# Reading a Binder Interface One Replacement at a Time

The target is a Peptidase C1A papain C-terminal domain-containing protein from Boreoeutheria; the sequence may be one domain of it. The binder is a minibinder, a small helical protein of 92 residues. All structures and binding outcomes here are computed inferences, not laboratory observations.

Target sequence: MTLEEGFKYRLGTLPPSPLLLSMNEVTASLAETTDLPEFFIASYKWPGWTHGPLDQKNCAASWAFSTASVAADRIAIQSQGRYTANLSPQNLISCCAKKRHGCNSGSVDRAWWYLRKRGLVSHACYPLFKDQNATNNGCAMASRSDGRGKRHATTPCPNSIEKSNRIYQCSPPYRVSSNETEIMREIMQNGPVQAIMQVHEDFFNYKTGIYRHITSTNEDSEKYRKFRTHAVKLTGWGTLRGAHGQKEKFWVCNTLQLNSYCEVSILESSVPLLPVLYYSVIS

Starting binder sequence: GDAFDRLAAELLELVPFFENAEERRRFLERIVARNPELSRREGERLIRIVDRFFEIFQAPDSESRRLLRELERSGLASRRIIREMRELLDEF

Predicted complex (target, then binder):
Amino acid sequence: MTLEEGFKYRLGTLPPSPLLLSMNEVTASLAETTDLPEFFIASYKWPGWTHGPLDQKNCAASWAFSTASVAADRIAIQSQGRYTANLSPQNLISCCAKKRHGCNSGSVDRAWWYLRKRGLVSHACYPLFKDQNATNNGCAMASRSDGRGKRHATTPCPNSIEKSNRIYQCSPPYRVSSNETEIMREIMQNGPVQAIMQVHEDFFNYKTGIYRHITSTNEDSEKYRKFRTHAVKLTGWGTLRGAHGQKEKFWVCNTLQLNSYCEVSILESSVPLLPVLYYSVIS
Amino acid sequence: GDAFDRLAAELLELVPFFENAEERRRFLERIVARNPELSRREGERLIRIVDRFFEIFQAPDSESRRLLRELERSGLASRRIIREMRELLDEF
């Protein structure tokens, strides 16, 4: 799969604006700087309150899938399990970017705008449509909030079996420092974060193990330096020990496509993370 | 001019990321400092525009349209910036 094909069918996150990258970062408070564990997985600390990967089915909308998933986990954690619904990426795909609706690339800042202003319904209420090109793929949900006591959409769920059309909103998203330790502390204290990673063509051959992008000086052509942006949910980290005691740290990310978690080298690859957003809500 | 309007339009898109007025003001002052081609008056005008849009963003939909019309009549923001605000409100 070429980088262009991968971006078109599997990725679908636009690069963040330079101004978004300039926003104030949240840093660790005056809390102690105790050693972080070598391994942390959000689902072990908050069992049942984090959500597994959704199958994107060749829908290039990681901006929507990652945003909905991070928001759902944070709501469940912050509410201490009171609200554990998975949130609808279809609600974002169909309603957030009306001019470009469907499985097209989008920006995470527009997704968080929508979550803060309108909110999302659950994935059960507004499931992912099999055919994104069908004539009824427009916004089917009036996820409006007037800010006063409105906790339900004004329309019934697109899934007629689901009775609950509750709206979930978030408080202001904030930027997490790009410092590795600060990201780890944020995940461990508050739950999964959204990150935008740079993905090269070799990512599409990843199956298992720690993904690393290897740049060869002998092959530093424009082709091997090309990348696209991809939004993922970071759920933890780990440390792999080699035979001679060497350590390699990695992020555990919830990537989207069909499967599964992926492991991305923290320090040994040129896989820059742009940990942009995170979030919580209460209504 | 055109550079002012482009910067303002970009800042409007960051409005959902502001939690309170103090954090918003600190961020906007840093952005103005990074753009020394802006006069002091232009810098304050930029901050006032973003502040007014934050109020519009937080308001219920019926109030948002009224507040936007009031801002338009005030002349604080150019017609291009008002159009960008309206498009953002309509998009969501």
């Amino acid at each position: 799969m070429t980088l262009e094909e991968g971006f078109k069918y599997r990725l679908g996150t636009l690069p963040p604006s330079p101004l978004l990258l300039s926003m104030n970062e949240v840093t660790a408070s005056l809390a102690e700087t105790t050693d972080l564990p070598e391994f942390f997985i959000a689902s072990y600390k908050w069992p049942g309150w984090t959500h597994g990967p959704l199958d994107q089915k060749n829908c290039a909308a990681s901006w929507a899938f990652s945003t909905a998933s991070v928001a759902a986990d944070r709501i469940a954690i912050q509410s201490q399990g009171r609200y554990t619904a998975n949130l609808s990426p279809q609600n974002l795909i169909s309603c957030c970017a009306k001019k470009r609706h469907g499985c097209n690339s989008g920006s995470v800042d527009r997704a968080w705008w929508y979550l803060r202003k309108r909110g999302l319904v659950s994935h059960a209420c507004y499931p992912l449509f099999k055919d994104q090109n069908a004539t009824n793929n427009g916004c089917a949900m009036a996820s409006r909030s007037d800010g006063r006591g409105k906790r339900h959409a004004t329309t019934p769920c697109p899934n007629s079996i689901e009775k609950s059309n509750r709206i979930y909103q978030c408080s202001p998203p904030y930027r997490v420092s790009s410092n590795e330790t600060e990201i780890m502390r944020e995940i461990m204290q508050n739950g999964p974060v959204q990150a935008i990673m740079q993905v090269h063509e070799d990512f599409f051959n990843y199956k298992t193990g720690i993904y690393r992008h290897i740049t060869s000086t002998n092959e530093d052509s424009e082709k091997y330096r090309k990348f696209r942006t991809h939004a993922v949910k970071l759920t933890g980290w780990g440390t792999l020990r080699g035979a001679h005691g060497q350590k390699e740290k990695f992020w555990v990310c919830n990537t989207l496509q069909l499967n599964s978690y992926c492991e991305v080298s923290i320090l040994e690859s040129s896989v820059p993370l742009l940990p942009v957003l995170y979030y919580s809500v209460i209504s | 001019g055109d550079a002012f309007d482009r910067l303002a339009a970009e800042l409007l898109e960051l409005v959902p990321f502001f939690e309170n007025a103090e954090e918003r003001r600190r961020f906007l002052e840093r952005i103005v400092a990074r753009n020394p081609e802006l006069s002091r008056r232009e810098g304050e005008r930029l901050i006032r525009i973003v502040d007014r849009f934050f109020e519009i963003f937080q308001a219920p939909d019926s109030e948002s349209r009224r507040l936007l019309r009031e801002l338009e009549r005030s002349g604080l923001a150019s017609r291009r910036i008002i159009r960008e605000m309206r498009e953002l409100l309509d998009e969501f």

In the modelled complex, the binder's helix 1 lies over a greasy patch of the target. Binder residues E10, L11 and L14 pack on target L19, and L14 also reaches L20 and M23. Binder F17 sits among target L20, M23, D109 and P173. Next door, binder R30 and R34 on helix 2 hydrogen-bond around target S22 and N24.

The other half of the site is aromatic and strongly basic. Binder P16, F53, F57 and L88 pack on target W113, while binder D61 forms salt bridges with target K117, R118 and R144. One spot looks uneasy: binder E13 pairs with target R110 but also sits near D109, which carries the same negative charge.

Each trial below changes the running best, meaning the best design so far. A replacement is carried forward only if the new design is predicted to bind better. Before reading each outcome, try to guess it from the chemistry.

## Trial 1: L14R

L14 sits on helix 1 and packs on target L19, L20 and M23. The replacement puts a long, positively charged side chain there.

Carrying L14R, the binder is predicted to bind worse than the running best, which stays unchanged. R14 keeps only the packing on M23, and the hydrogen bonds from binder R30 and R34 to target S22 and N24 disappear from the model. A likely reason is that a charged side chain is a poor match for such a nonpolar patch.

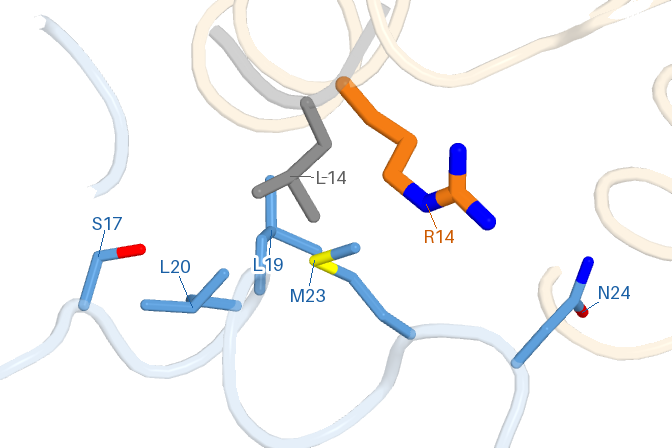
Close-up of L14R, with the old side chain in gray, the new one in orange and target residues S17, L19, L20, M23 and N24 in blue. These views use one predicted model apiece and draw its polar contacts as dashes; some don't hold up in repeat predictions, and the text doesn't count them.

## Trial 2: I31A

I31, on helix 2, makes only slight contact with target L19 and S22. Alanine keeps the position nonpolar but removes most of the side chain.

Probably, I31A leaves the binder binding the target less tightly, so the replacement is not kept. A31 has no lasting contact with the target. Elsewhere, binder F17 gains packing on target W112, while F27 loses its packing on S22 and R30 loses its hydrogen bonds. The lost nonpolar bulk may matter, even though the original contact is light.

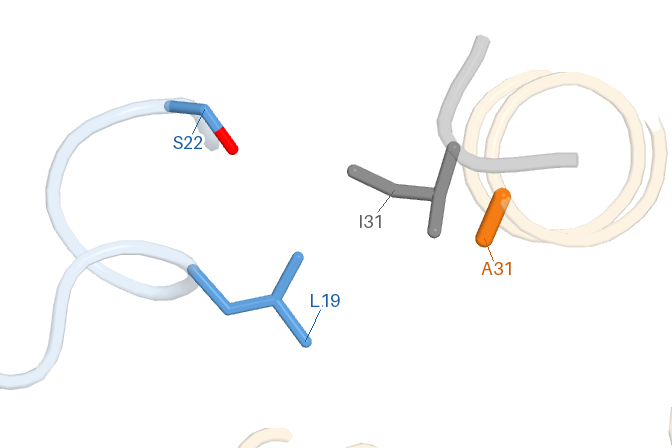
Close-up of I31A, with target residues L19 and S22.

## Trial 3: R30F

R30 is also on helix 2. Its side chain hydrogen-bonds to the backbone of target S22 and to N24. Phenylalanine is large too, but aromatic and uncharged.

The R30F variant's predicted binding to the target underperforms the running best by a wide margin, and R30 stays. The model cannot place F30 reliably, so there are no new contacts to interpret. One plausible factor is that phenylalanine's side chain cannot form the hydrogen bonds that arginine makes here.

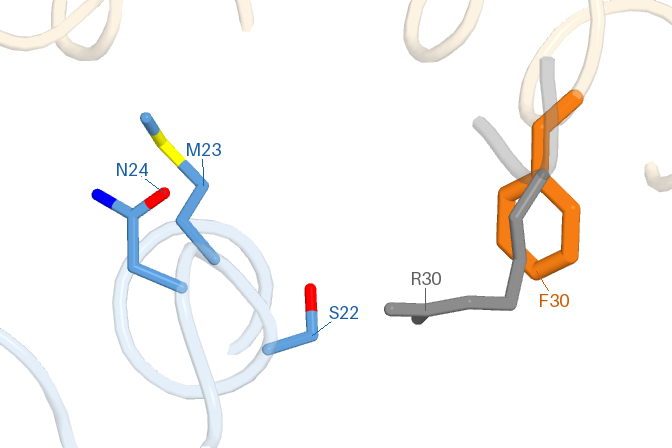
Close-up of R30F, with target residues S22, M23 and N24.

## Trial 4: P16D + F57M

P16, on helix 1, packs on target W113, and its backbone hydrogen-bonds to R116. F57, on helix 3, packs on target W113, R116 and K117, with a backbone hydrogen bond to K117. This trial makes position 16 acidic and replaces the aromatic ring at 57 with a flexible, nonpolar chain.

Flag on P16D + F57M: a large affinity loss is predicted, and neither replacement is kept. Neither new side chain has a dependable position in the model. Losing an aromatic ring beside W113 could contribute, but the trial cannot divide the blame between the two.

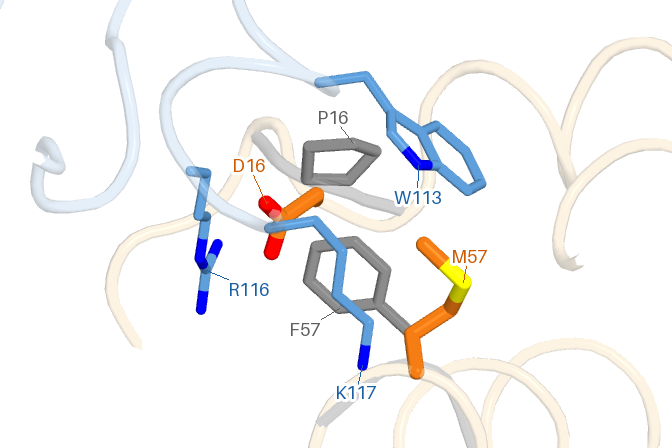
Close-up of P16D and F57M, with the variant laid onto the earlier design's pose and target residues W113, R116 and K117 shown.

## Trial 5: P16L

Position 16 comes up again, this time alone. P16 still packs on target W113 and hydrogen-bonds to R116 through its backbone. Leucine is nonpolar like proline, but bulkier.

When you put P16L into the binder, predicted affinity for the target falls sharply, so P16 remains. L16 has no trustworthy placement. Greasiness alone evidently does not satisfy the prediction here; the extra bulk may be the difficulty.

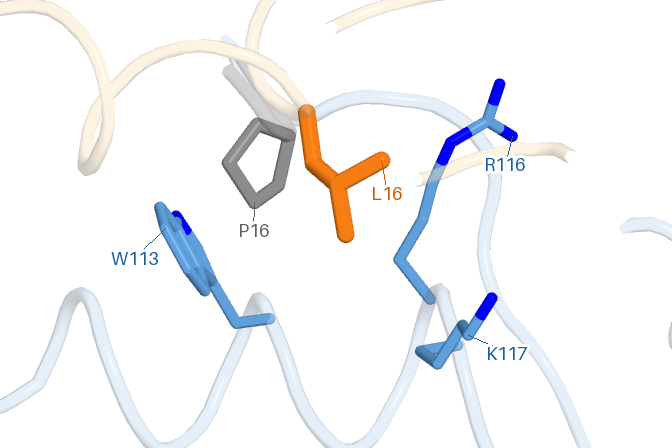
Close-up of P16L, with target residues W113, R116 and K117.

## Trial 6: R34K

R34, on helix 2, hydrogen-bonds to target S22. Lysine keeps the positive charge but has a different end group.

In comparison to the running best, the binder carrying R34K shows a predicted loss of affinity for the target, and R34 is retained. K34 makes no steady contact with the target, although binder F17 gains packing on W112. The lost hydrogen bond is a reasonable suspect, since keeping the charge does not preserve the interaction.

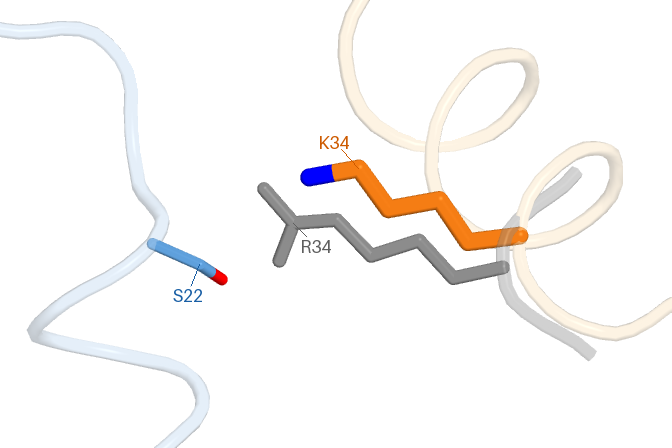
Close-up of R34K, with target residue S22.

## Trial 7: F57Y + D61E

F57 packs on target W113, R116 and K117, and its backbone hydrogen-bonds to K117. D61, at helix 4, forms salt bridges with target K117, R118 and R144. Both replacements look mild: tyrosine stays aromatic, and glutamate stays acidic.

Carrying F57Y + D61E, the binder is predicted to bind far worse than the running best, which is unchanged. Neither new side chain is placed with confidence. The contacts therefore do not explain the size of the drop, nor do they show which replacement causes it.

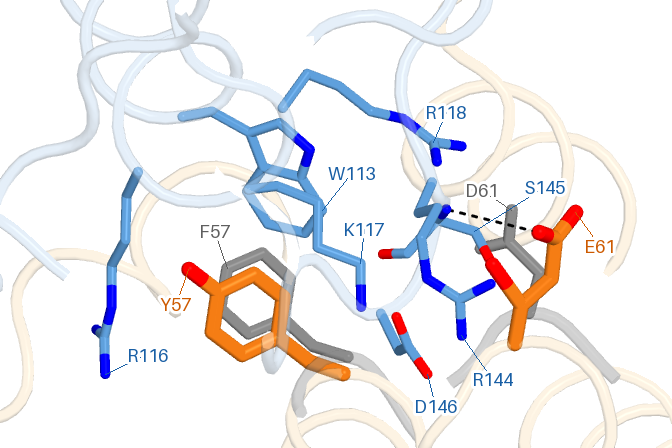
Close-up of F57Y and D61E, with target residues W113, R116, K117, R118, R144, S145 and D146.

## Trial 8: R30T + D61Y

R30 hydrogen-bonds to the backbone of target S22 and to N24. D61 holds its salt bridges with target K117, R118 and R144. Threonine is short and uncharged; tyrosine is large, aromatic and also uncharged.

Probably, R30T + D61Y leaves the binder binding the target less tightly, and both original residues stay. T30 makes no stable contact, and Y61 only grazes target R118 and S145. Binder F17 does gain packing on W112. Giving up a negative charge amid so many basic residues is a plausible cost, though the two replacements are not separated.

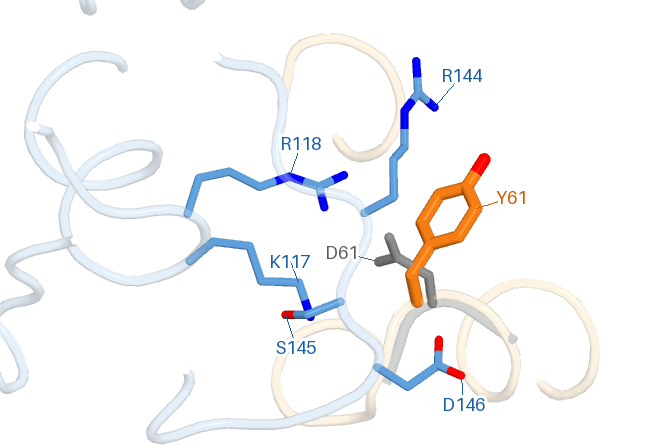
Close-up of D61Y, with target residues K117, R118, R144, S145 and D146.

## Trial 9: P16D + L88V

P16 again packs on target W113 and hydrogen-bonds to R116 through its backbone. L88, on helix 5, packs on the same tryptophan. Aspartate brings a negative charge; valine is a shorter nonpolar residue.

The P16D + L88V variant's predicted binding to the target underperforms the running best by a large margin, so neither replacement advances. The model offers no reliable position for D16 or V88. Charge at 16 and reduced bulk at 88 are both possible causes, and this pairing cannot tell them apart.

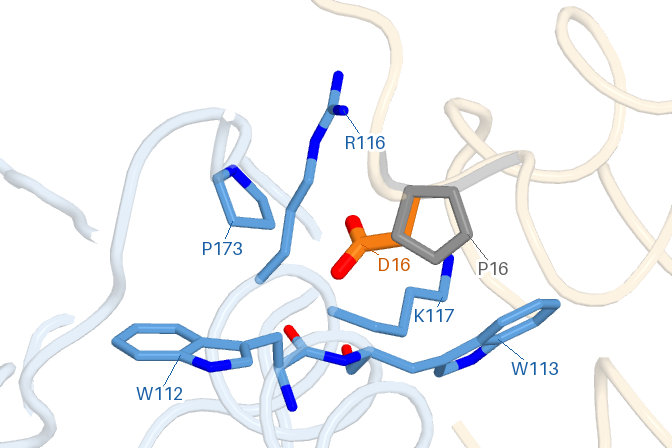
Close-up of P16D, with the variant laid onto the earlier design's pose and target residues W112, W113, R116, K117 and P173 shown.

## Trial 10: Q58E + S64E

Q58, on helix 3, lightly touches target R116. S64, on helix 4, lightly touches K117. Both replacements introduce a negative charge.

Flag on Q58E + S64E: an affinity gain is predicted, and both replacements join the running best. E58 now forms a salt bridge with target R116, and E64 forms one with K117. Binder F17 and F92 also gain packing, on W112 and R118 respectively. Some contacts go: F27 no longer packs on S22, and the hydrogen bonds from R30 to N24 and from R34 to S22 are absent. The new charge pairing probably helps, although the share due to each glutamate is unknown.

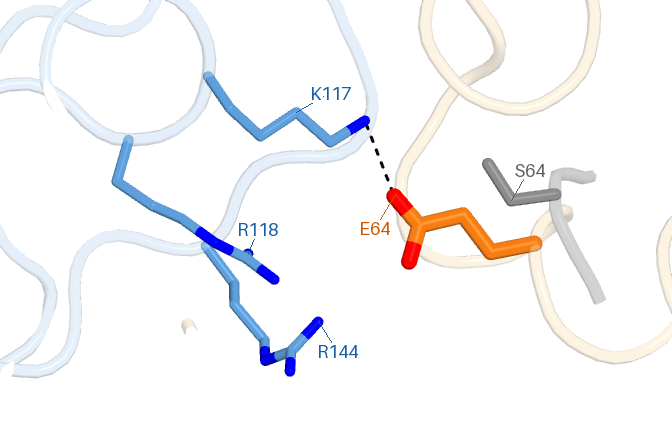
Close-up of S64E, with target residues K117, R118 and R144.

## Trial 11: E13R + P16T

E13, on helix 1, forms a salt bridge with target R110 but lies near the like-charged D109. P16 keeps its packing on W113 and its backbone hydrogen bond to R116. Arginine reverses the charge at 13; threonine is a small, uncharged residue.

When you put E13R + P16T into the binder, predicted affinity for the target rises, and both are carried forward. R13 now forms a salt bridge with D109, with R110 as its like-charged neighbor. T16 keeps both of P16's interactions, while F17 loses its packing on W112. The charge reversal exchanges one favorable pairing for another, so the contacts do not clearly explain the gain or credit either replacement.

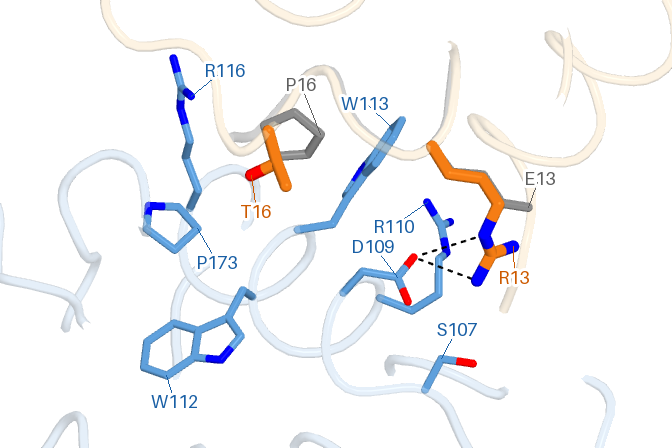
Close-up of P16T and E13R, with target residues S107, D109, R110, W112, W113, R116 and P173.

## Trial 12: F17L

F17, on helix 1, packs on target L20, M23, D109 and P173. Leucine is still nonpolar, but smaller and without an aromatic ring.

In comparison to the running best, the binder carrying F17L shows a large predicted loss of affinity for the target, so F17 stays. L17 cannot be placed reliably. As this is a single replacement, the drop belongs to position 17, and the missing aromatic bulk is a likely reason.

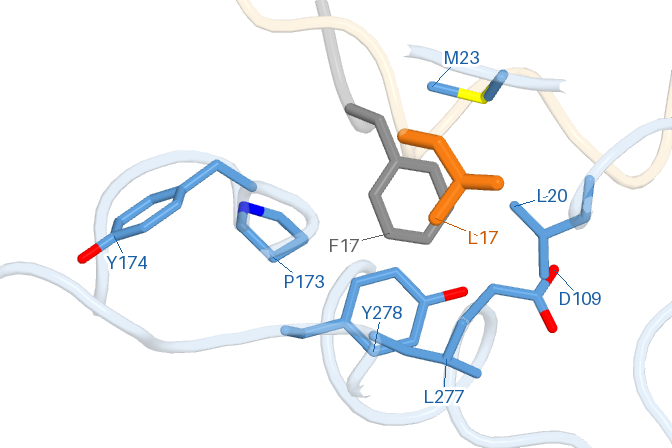
Close-up of F17L, with target residues L20, M23, D109, P173, Y174, L277 and Y278.

## Trial 13: F18Y + R30K

F18, in the loop after helix 1, packs on target M23, and its backbone hydrogen-bonds to R116. In the running best, R30 hydrogen-bonds to the backbone of S22. Tyrosine adds a hydroxyl to the ring; lysine retains the positive charge.

Carrying F18Y + R30K, the binder is predicted to bind worse than the running best, which does not change. Y18 still packs on M23 but exchanges the R116 interaction for a hydrogen bond to the backbone of N24. K30 bonds to both S22 and N24. Around target W113, binder R13 and F17 gain packing while T16 and F53 lose it; F17 also gains W112 and loses L20. With contacts both won and lost, the model gives no clear reason.

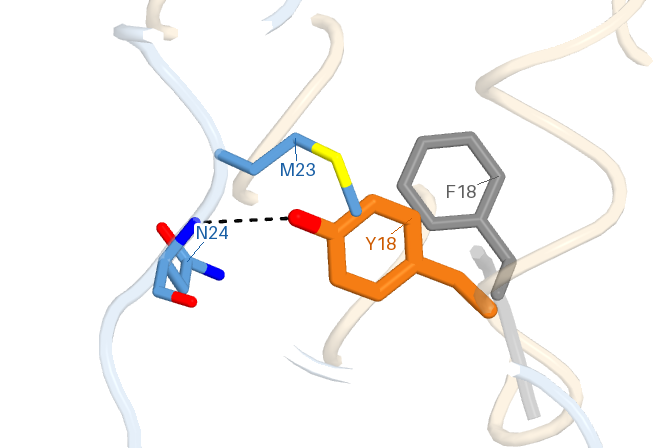
Close-up of F18Y, with target residues M23 and N24.

## Trial 14: T16A

T16 packs on target W113, and its backbone hydrogen-bonds to R116. Alanine is smaller still and lacks the hydroxyl.

Probably, T16A leaves the binder binding the target more tightly, and it enters the running best. A16 keeps the backbone hydrogen bond and packs on both W113 and R116. Nearby, binder D61 packs on R144, E64 packs on K117, and the backbone of L89 hydrogen-bonds to R144; F92 loses its packing on Y114. A compact, nonpolar side chain seems to suit this spot.

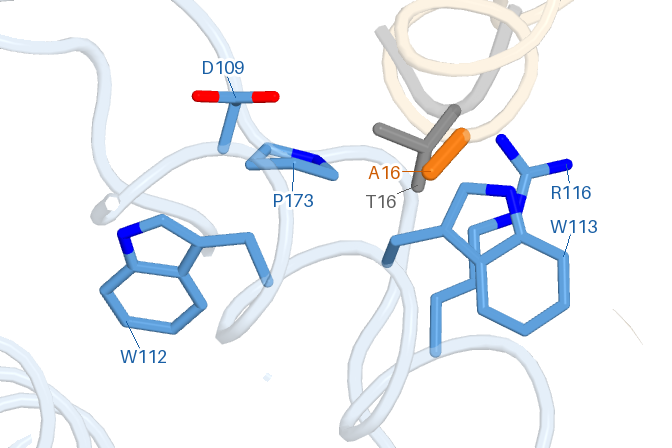
Close-up of T16A, with target residues D109, W112, W113, R116 and P173.

## The final design

The overall best is the design from trial 14. It differs from the start by E13R, P16A, Q58E and S64E, and its predicted binding is far better.

Final binder sequence: GDAFDRLAAELLRLVAFFENAEERRRFLERIVARNPELSRREGERLIRIVDRFFEIFEAPDSEERRLLRELERSGLASRRIIREMRELLDEF

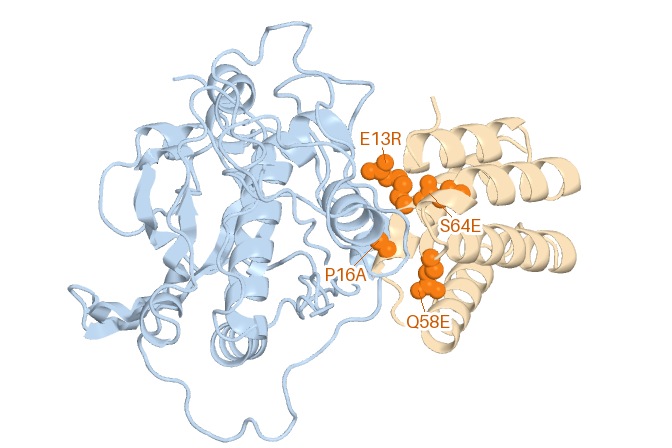
The whole final complex, with the target in pale blue, the binder in pale orange and the side chains that differ from the start as orange spheres.

## What this target wants from a binder

Over target L19, L20 and M23, the predictions favor nonpolar side chains: leucine at 14, isoleucine at 31 and phenylalanine at 17. Avoid a charge at 14, and avoid trimming 31 or 17.

Beside W113 and R116, position 16 favors something small and uncharged. Alanine is predicted to beat threonine, and leucine does badly. Aspartate appears only in poor combinations, so the case against it is weaker. Keep F57 and L88 as well, though their replacements are never tested alone.

Facing R116, K117, R118 and R144, the predictions favor acids: E58, D61 and E64. Charge may not be the whole story, since even glutamate at 61 appears in a much weaker design, alongside F57Y. Near D109, arginine at 13 is the favored choice, with its credit shared with the change at 16.

Around S22 and N24, arginine is the safest choice at 30. Phenylalanine fares very poorly there, while threonine and lysine appear only in weaker pairs. Arginine is also favored over lysine at 34, although the final model shows no contact for it. The broad lesson is to match grease with grease and basic residues with acids, and to keep position 16 small.